The target was a probable lipoprotein from Tenacibaculum maritimum. Its binding site lay mostly on beta strands, which offered backbone for hydrogen bonding and a surface rich in aromatic side chains.

The target sequence: MKKIIAIFFVIVGMMSSCTKDEASMYKHRILPVKEIKAPKEFEFGRVATITITYELPNTCSYFRSLYYEYKGTTRVIAVNVVEDLETACTQKVIKNEFKFPVRAVQRNDYLFKFWKGKDKEGKDVFKEVVIPVK

The starting minibinder, 70 residues long: QIIFIPELPVKNKKSYIFPGEKYSFHFLEGKDSVILYYFDLKTGKLKSKEYLEKYSEELANRIIEEFESQ

Co-folded model of the target and the binder:
Amino acid sequence: MKKIIAIFFVIVGMMSSCTKDEASMYKHRILPVKEIKAPKEFEFGRVATITITYELPNTCSYFRSLYYEYKGTTRVIAVNVVEDLETACTQKVIKNEFKFPVRAVQRNDYLFKFWKGKDKEGKDVFKEVVIPVK
Amino acid sequence: QIIFIPELPVKNKKSYIFPGEKYSFHFLEGKDSVILYYFDLKTGKLKSKEYLEKYSEELANRIIEEFESQ
């Protein structure tokens, strides 16, 4: 009994000491936007919905936040996710959909720039969608 | 997942939008400050609060936990 408990405790201790908790237990990623569904136009002061898709690289990755930059009449959008580093993960690609209703508050055309990843030179690539406002 | 984005009256700001169960949280990054806009998903009311510290994930996490835990 005592030897069995000690052996078990040592094994658990060794497994715990093989796991390293750094300053962060998760990794931050930006994922490229795959598909975009947007209305043909906004109506000033009214809400319309934009739908985007993205792909999670594994089962431990989760949506964290939407980067939404205001640049004059332009909006720059990117998907922030986190990956949990403590859990064993399946390397299965998961398709996710994200909807965000937007209330139009400017009368100028909206230019939406959705981050699509980087090109071969490491330059950011964007898909541009113009949504006029009536 | 659905996040309502009430377009804010700002021109040149980076923002980070976090979904919550009670609120939608919009952090506008300033030079040495953050303006939080939080949208009550039940009532539709939008309120704001200013924090005199730089934006960070840690700050966002603390603030969200405060508002969502009540």

The binder met this site with its opening loop, its first strand and part of a helix. Each variant was compared with the best so far, which we will call the working design. All structures and effects came from comparing computed predictions, and none was measured.

The first variant, Ile3Gln/Leu8Glu, was predicted to weaken binding greatly. In the binder's opening loop, Ile3 had rested against target Phe63 and Phe98, and Leu8 against target Tyr70. With polar replacements, the binder could not be placed reliably. Poorer hydrophobic packing was a plausible cause, though neither swap was tested alone.

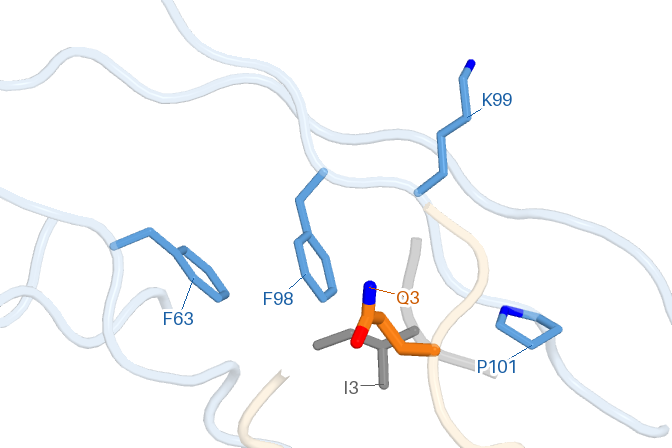
Ile3Gln near target Phe63 and Phe98, with the old side chain gray, the new one orange and target residues blue. Only one of the repeated predictions is pictured each time, with dashes for its possible hydrogen bonds; only those that persist from model to model count as bonds in the text.

Lys11Arg/Ile17Tyr was predicted to be very damaging. Binder Lys11 and Ile17 had paired their backbones with target Gly72 and Leu66, respectively, and Ile17 had also leaned on target Tyr68. No dependable arrangement remained. Arginine kept the charge, so crowding by the larger tyrosine was one possibility, but either swap could have been responsible.

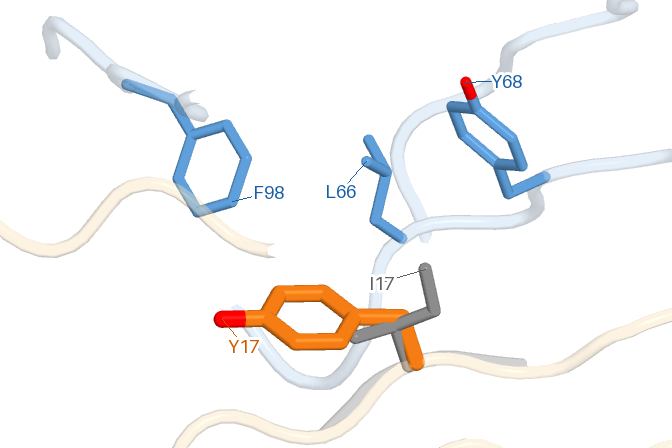
Ile17Tyr overlaid on the earlier pose, beside target Leu66, Tyr68 and Phe98.

With Val10Pro, predicted binding weakened sharply. The binder's loop valine had lain against target Tyr70, and after the swap the docking was uncertain. Proline restricts the backbone and lacks an amide hydrogen, so it may have distorted the approach to the first strand.

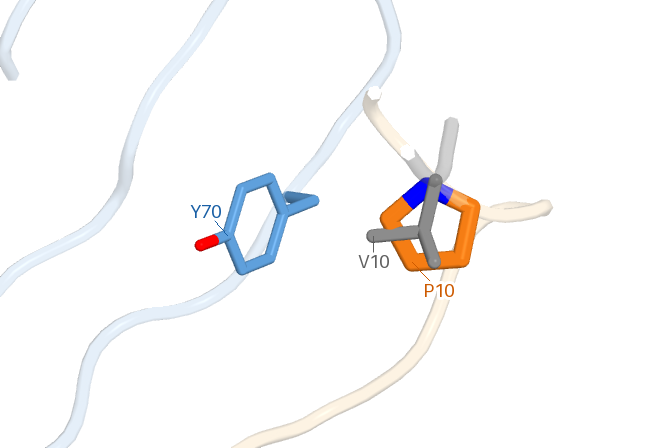
Val10Pro overlaid on the earlier pose, beside target Tyr70.

Next came Tyr16Ser, which was predicted to do severe damage. On the binder's first strand, Tyr16 had packed against target Tyr67. Serine is probably too small to replace that contact between rings, and the model no longer settled on a convincing complex.

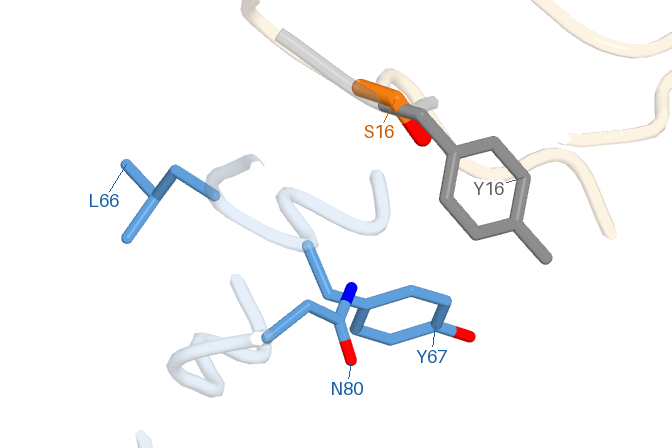
Tyr16Ser superimposed on the earlier pose, near target Leu66, Tyr67 and Asn80.

Lys14Asn was predicted to weaken binding substantially. From the same face of the binder strand, Lys14 had reached target Tyr67 and Glu69. Lysine's long chain and positive tip suit a ring beside an acid. Short, neutral asparagine offers neither, which may explain why the binder's position became doubtful.

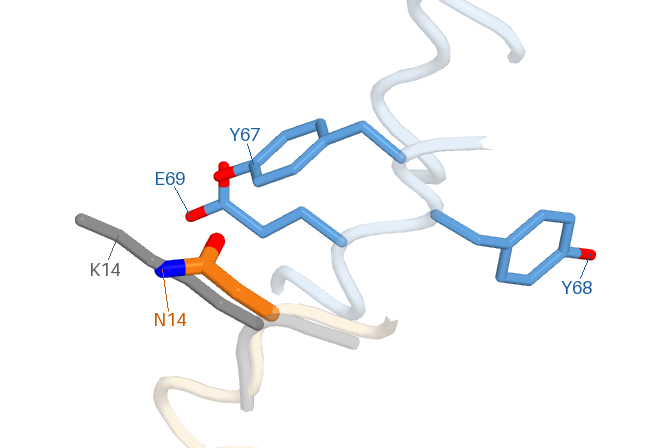
Lys14Asn superimposed on the earlier pose, near target Tyr67, Tyr68 and Glu69.

For Lys14Phe/Phe18His, the prediction was much weaker binding, without a trustworthy placement. One swap removed the binder's positive charge near target Glu69, while the other put a smaller, more polar ring where binder Phe18 had met target Arg64 and Ser65. The result fitted a preference for lysine at position 14, although histidine could have contributed.

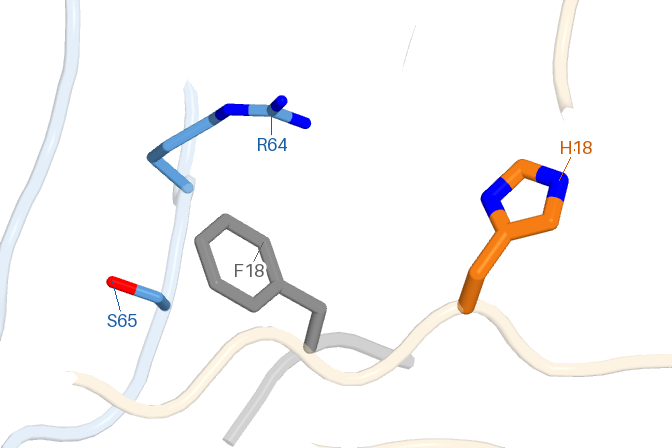
Phe18His laid onto the earlier pose, beside target Arg64 and Ser65.

Glu7Asn/Lys11Thr was predicted to be highly damaging. Binder Glu7 had formed a salt bridge with target Arg75 and hydrogen bonds to target Tyr68 and Tyr110, whereas binder Lys11 had bonded through its backbone. The variant could not be docked with confidence. Losing glutamate's charge and reach was a reasonable explanation, but the paired swaps left it unproven.

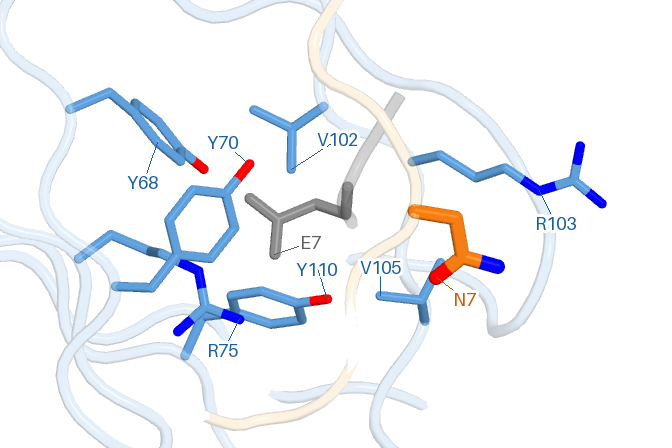
Glu7Asn among target residues including Tyr68, Arg75 and Tyr110.

Lys13Gly/Phe18Tyr was predicted to strengthen binding, and it became the working design. On the binder strand, Gly13 kept the backbone hydrogen bond to target Tyr70, and Tyr18 lay against target Arg64 and Ser65 as phenylalanine had. These unchanged contacts did not explain the gain or show which swap supplied it.

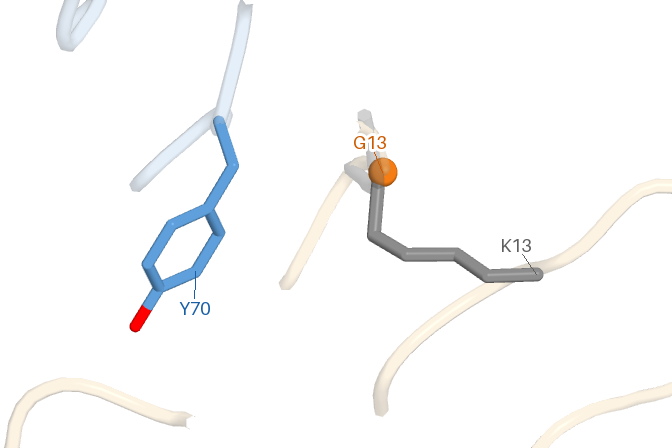
Lys13Gly beside target Tyr70, with the old binder laid onto the new pose.

Asp40Asn was predicted to weaken binding markedly. At this position in the binder's third strand, neither residue held a steady contact with the target, yet the binder shifted. Removing the charge may have acted indirectly, but the contacts gave no explanation.

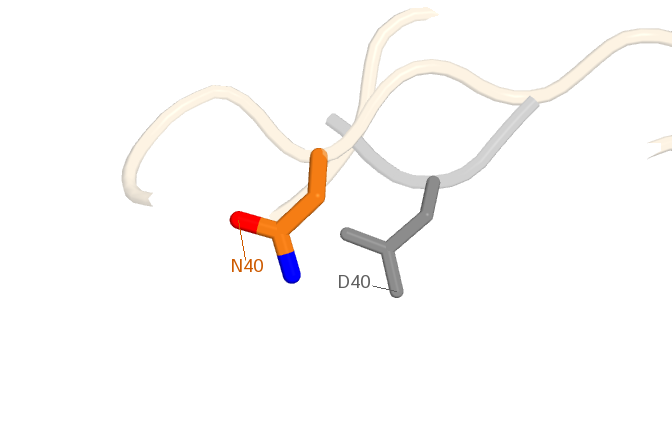
Asp40Asn, with no target residue close enough to be drawn.

Glu66Met was predicted to be tolerated, with little change. On the binder's helix, glutamate had grazed target Met14, while methionine settled against the target's Val10. This hydrophobic contact outside the main site brought no evident benefit, and the swap was not kept.

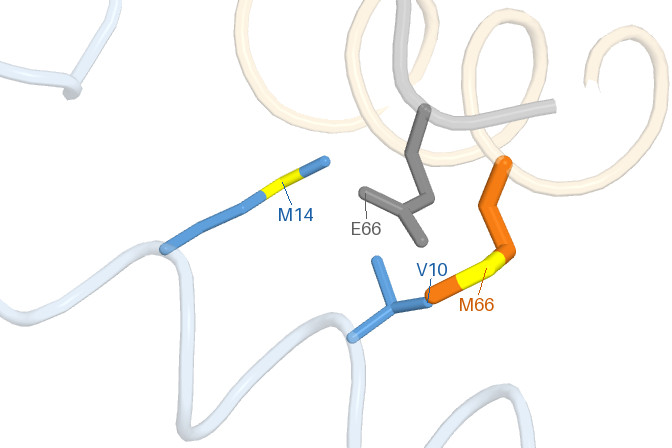
Glu66Met near target Val10 and Met14.

Predicted binding fell steeply with Glu7Arg/Tyr51Ile, and no reliable complex emerged. Binder Glu7 had paired with target Arg75, so arginine there would be expected to bring repulsion. Tyr51, on the binder's fourth strand, had only brushed target Ile4 and Phe8, making the charge reversal the likelier cause, though it was not isolated.

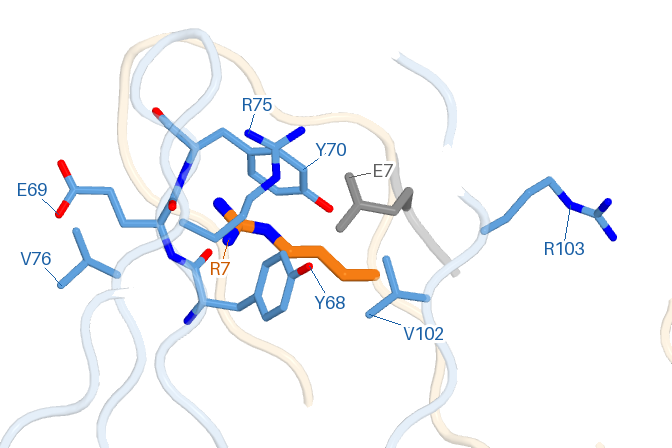
Glu7Arg overlaid on the earlier pose, among target residues including Tyr68, Arg75 and Val102.

Asn12His was predicted to be severely damaging. At the start of the binder's first strand, Asn12 had hydrogen-bonded to the backbone of target Gly72. With histidine the placement became uncertain, perhaps because the bulkier ring could not reproduce the small amide's bonding geometry.

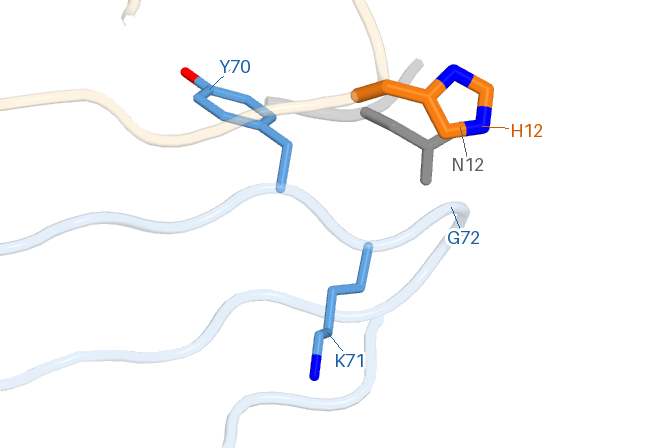
Asn12His beside target Tyr70, Lys71 and Gly72.

Val10Pro/Tyr16Phe was predicted to weaken binding by a wide margin. Binder Phe16 still met target Tyr67, but the pose moved. Binder Pro10 only skimmed target Gly72, Val105 and Gln106, and binder Leu8 lost its packing and hydrogen bond with target Tyr70, although binder Glu7 gained contact with target Arg103. Proline was the stronger suspect, having been damaging alone in the starting design.

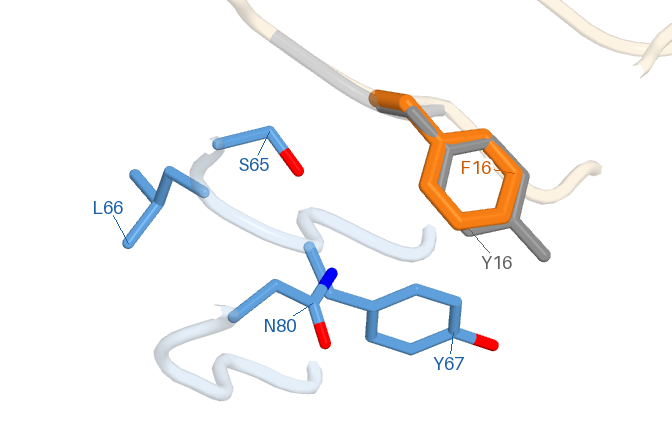
Tyr16Phe near target Ser65, Leu66, Tyr67 and Asn80.

Tyr51Asp left predicted binding about the same and was not carried forward. The binder's glancing contacts with target Ile4 and Phe8 disappeared, suggesting that they mattered little. This also pointed toward Glu7Arg as the trouble in the earlier pair.

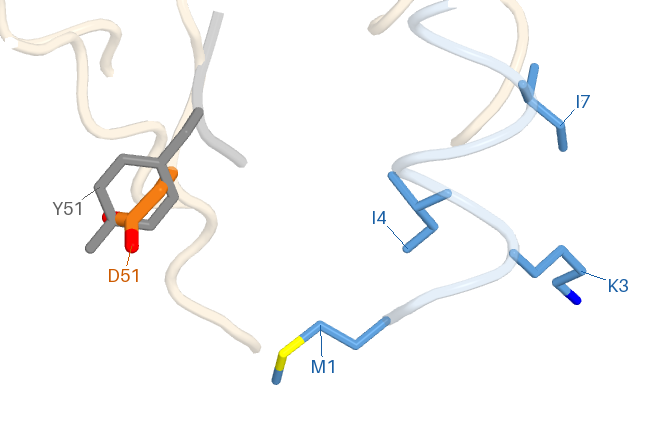
Tyr51Asp with target Met1, Lys3, Ile4 and Ile7.

Asn61Leu was predicted to be advantageous, and it joined the working design. On the binder's helix, Asn61 had by then made only light contact with target Arg64. Leucine packed against that arginine, plausibly using the nonpolar stretch of its side chain. The opening loop also gained contacts: binder Ile2 met target Pro101, while binder Ile5 formed a backbone hydrogen bond with that proline and packed against target Val102. The benefit may therefore have been spread across the interface.

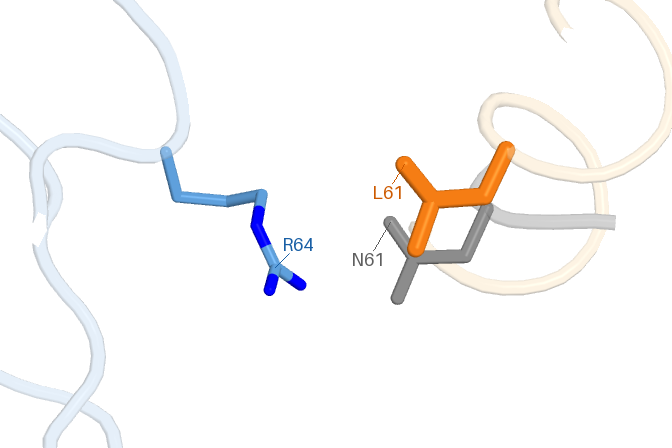
Asn61Leu beside target Arg64.

Pro6Gln was predicted to weaken binding drastically, leaving the binder without a credible placement. Its loop proline had scarcely touched target Arg103 and Val105, so direct contacts explained little. The rigid ring may instead have held the neighboring binder residues, Ile5 and Glu7, in position.

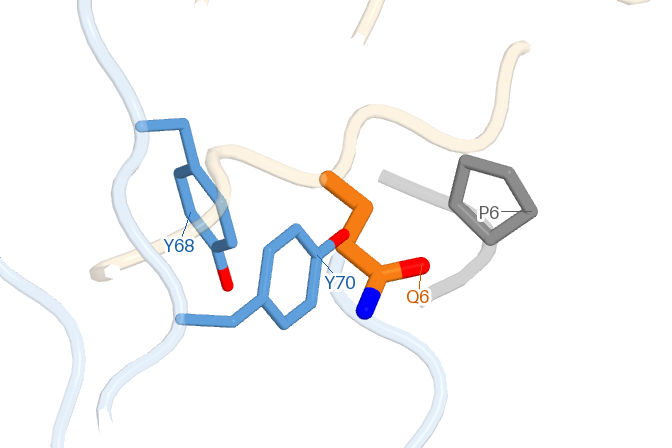
Pro6Gln laid onto the earlier pose, near target Tyr68 and Tyr70.

Pro19Leu was predicted to be roughly neutral. At the end of the binder's first strand, either nonpolar side chain could rest on target Phe63. Binder Ile5 lost its packing with target Val102 and its backbone bond to target Arg103, at no clear overall cost. The working design kept proline.

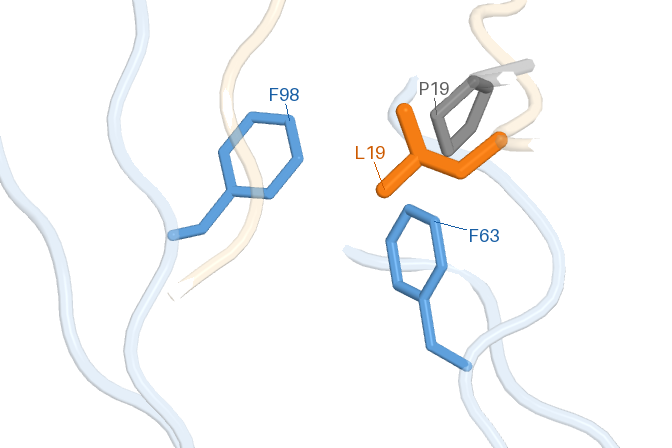
Pro19Leu beside target Phe63 and Phe98.

Ser15Phe/Tyr18Asn was predicted to weaken binding, plainly though not drastically. Binder Phe15 kept the backbone pairing with target Tyr68 but traded serine's additional hydrogen bond for packing on target Tyr70. Binder Asn18 bonded to the backbone of target Arg64, giving up the ring's packing. Elsewhere, binder Glu7 gained contact with target Tyr70 as binder Leu8 stopped packing there, and binder Ile17 lost its packing against target Leu66. The new contacts apparently did not repay the losses, though neither swap could be blamed alone.

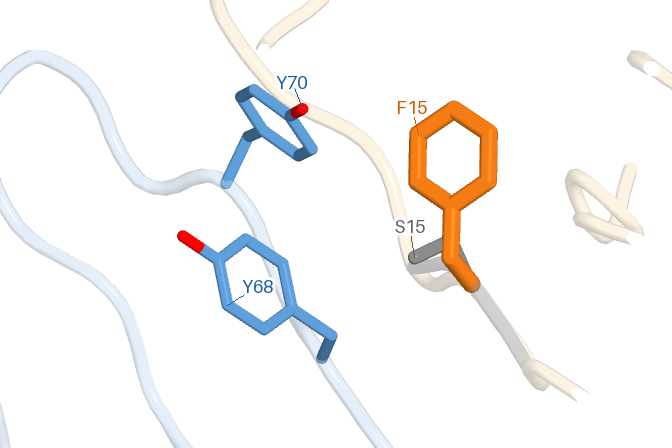
Ser15Phe beside target Tyr68 and Tyr70.

The best design overall carried Lys13Gly/Phe18Tyr/Asn61Leu. It was predicted to bind far better than the start, with a confidently modelled interface.

Its sequence: QIIFIPELPVKNGKSYIYPGEKYSFHFLEGKDSVILYYFDLKTGKLKSKEYLEKYSEELALRIIEEFESQ

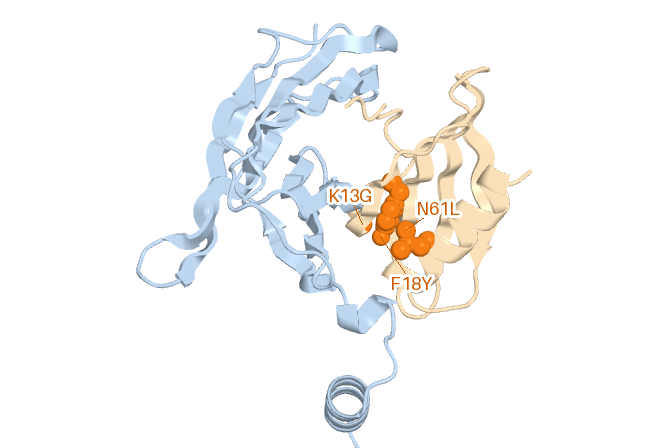
The final complex, with the target pale blue, the binder pale orange and the side chains that differ from the start as orange spheres.

So what did this target want? The predictions favored a binder that paired its backbone with two stretches of the target, around Lys99 to Arg103 and Leu66 to Gly72. In the binder's opening loop, they favored hydrophobic side chains at positions 3, 5, 8 and 10 against the target's aromatic rings, proline at 6, and glutamate at 7 facing target Arg75.

Along the binder's strand, they favored asparagine at 12, lysine at 14 and aromatic rings at 16 and 18. Support for the ring at 18, like that for Gly13, Ser15, Ile17 and the loop's Ile3, Glu7 and Leu8, came only from paired swaps, and Ile5 was never varied. On the helix, leucine at 61 suited target Arg64, alongside a salt bridge from binder Glu57.

Binder positions 19, 51 and 66 each tolerated a swap. The predictions argued against proline at 10, polar replacements for the loop's hydrophobic residues, shrinking the strand's aromatic side chains, and giving up the negative charge at 7 or, for reasons the contacts did not reveal, at 40.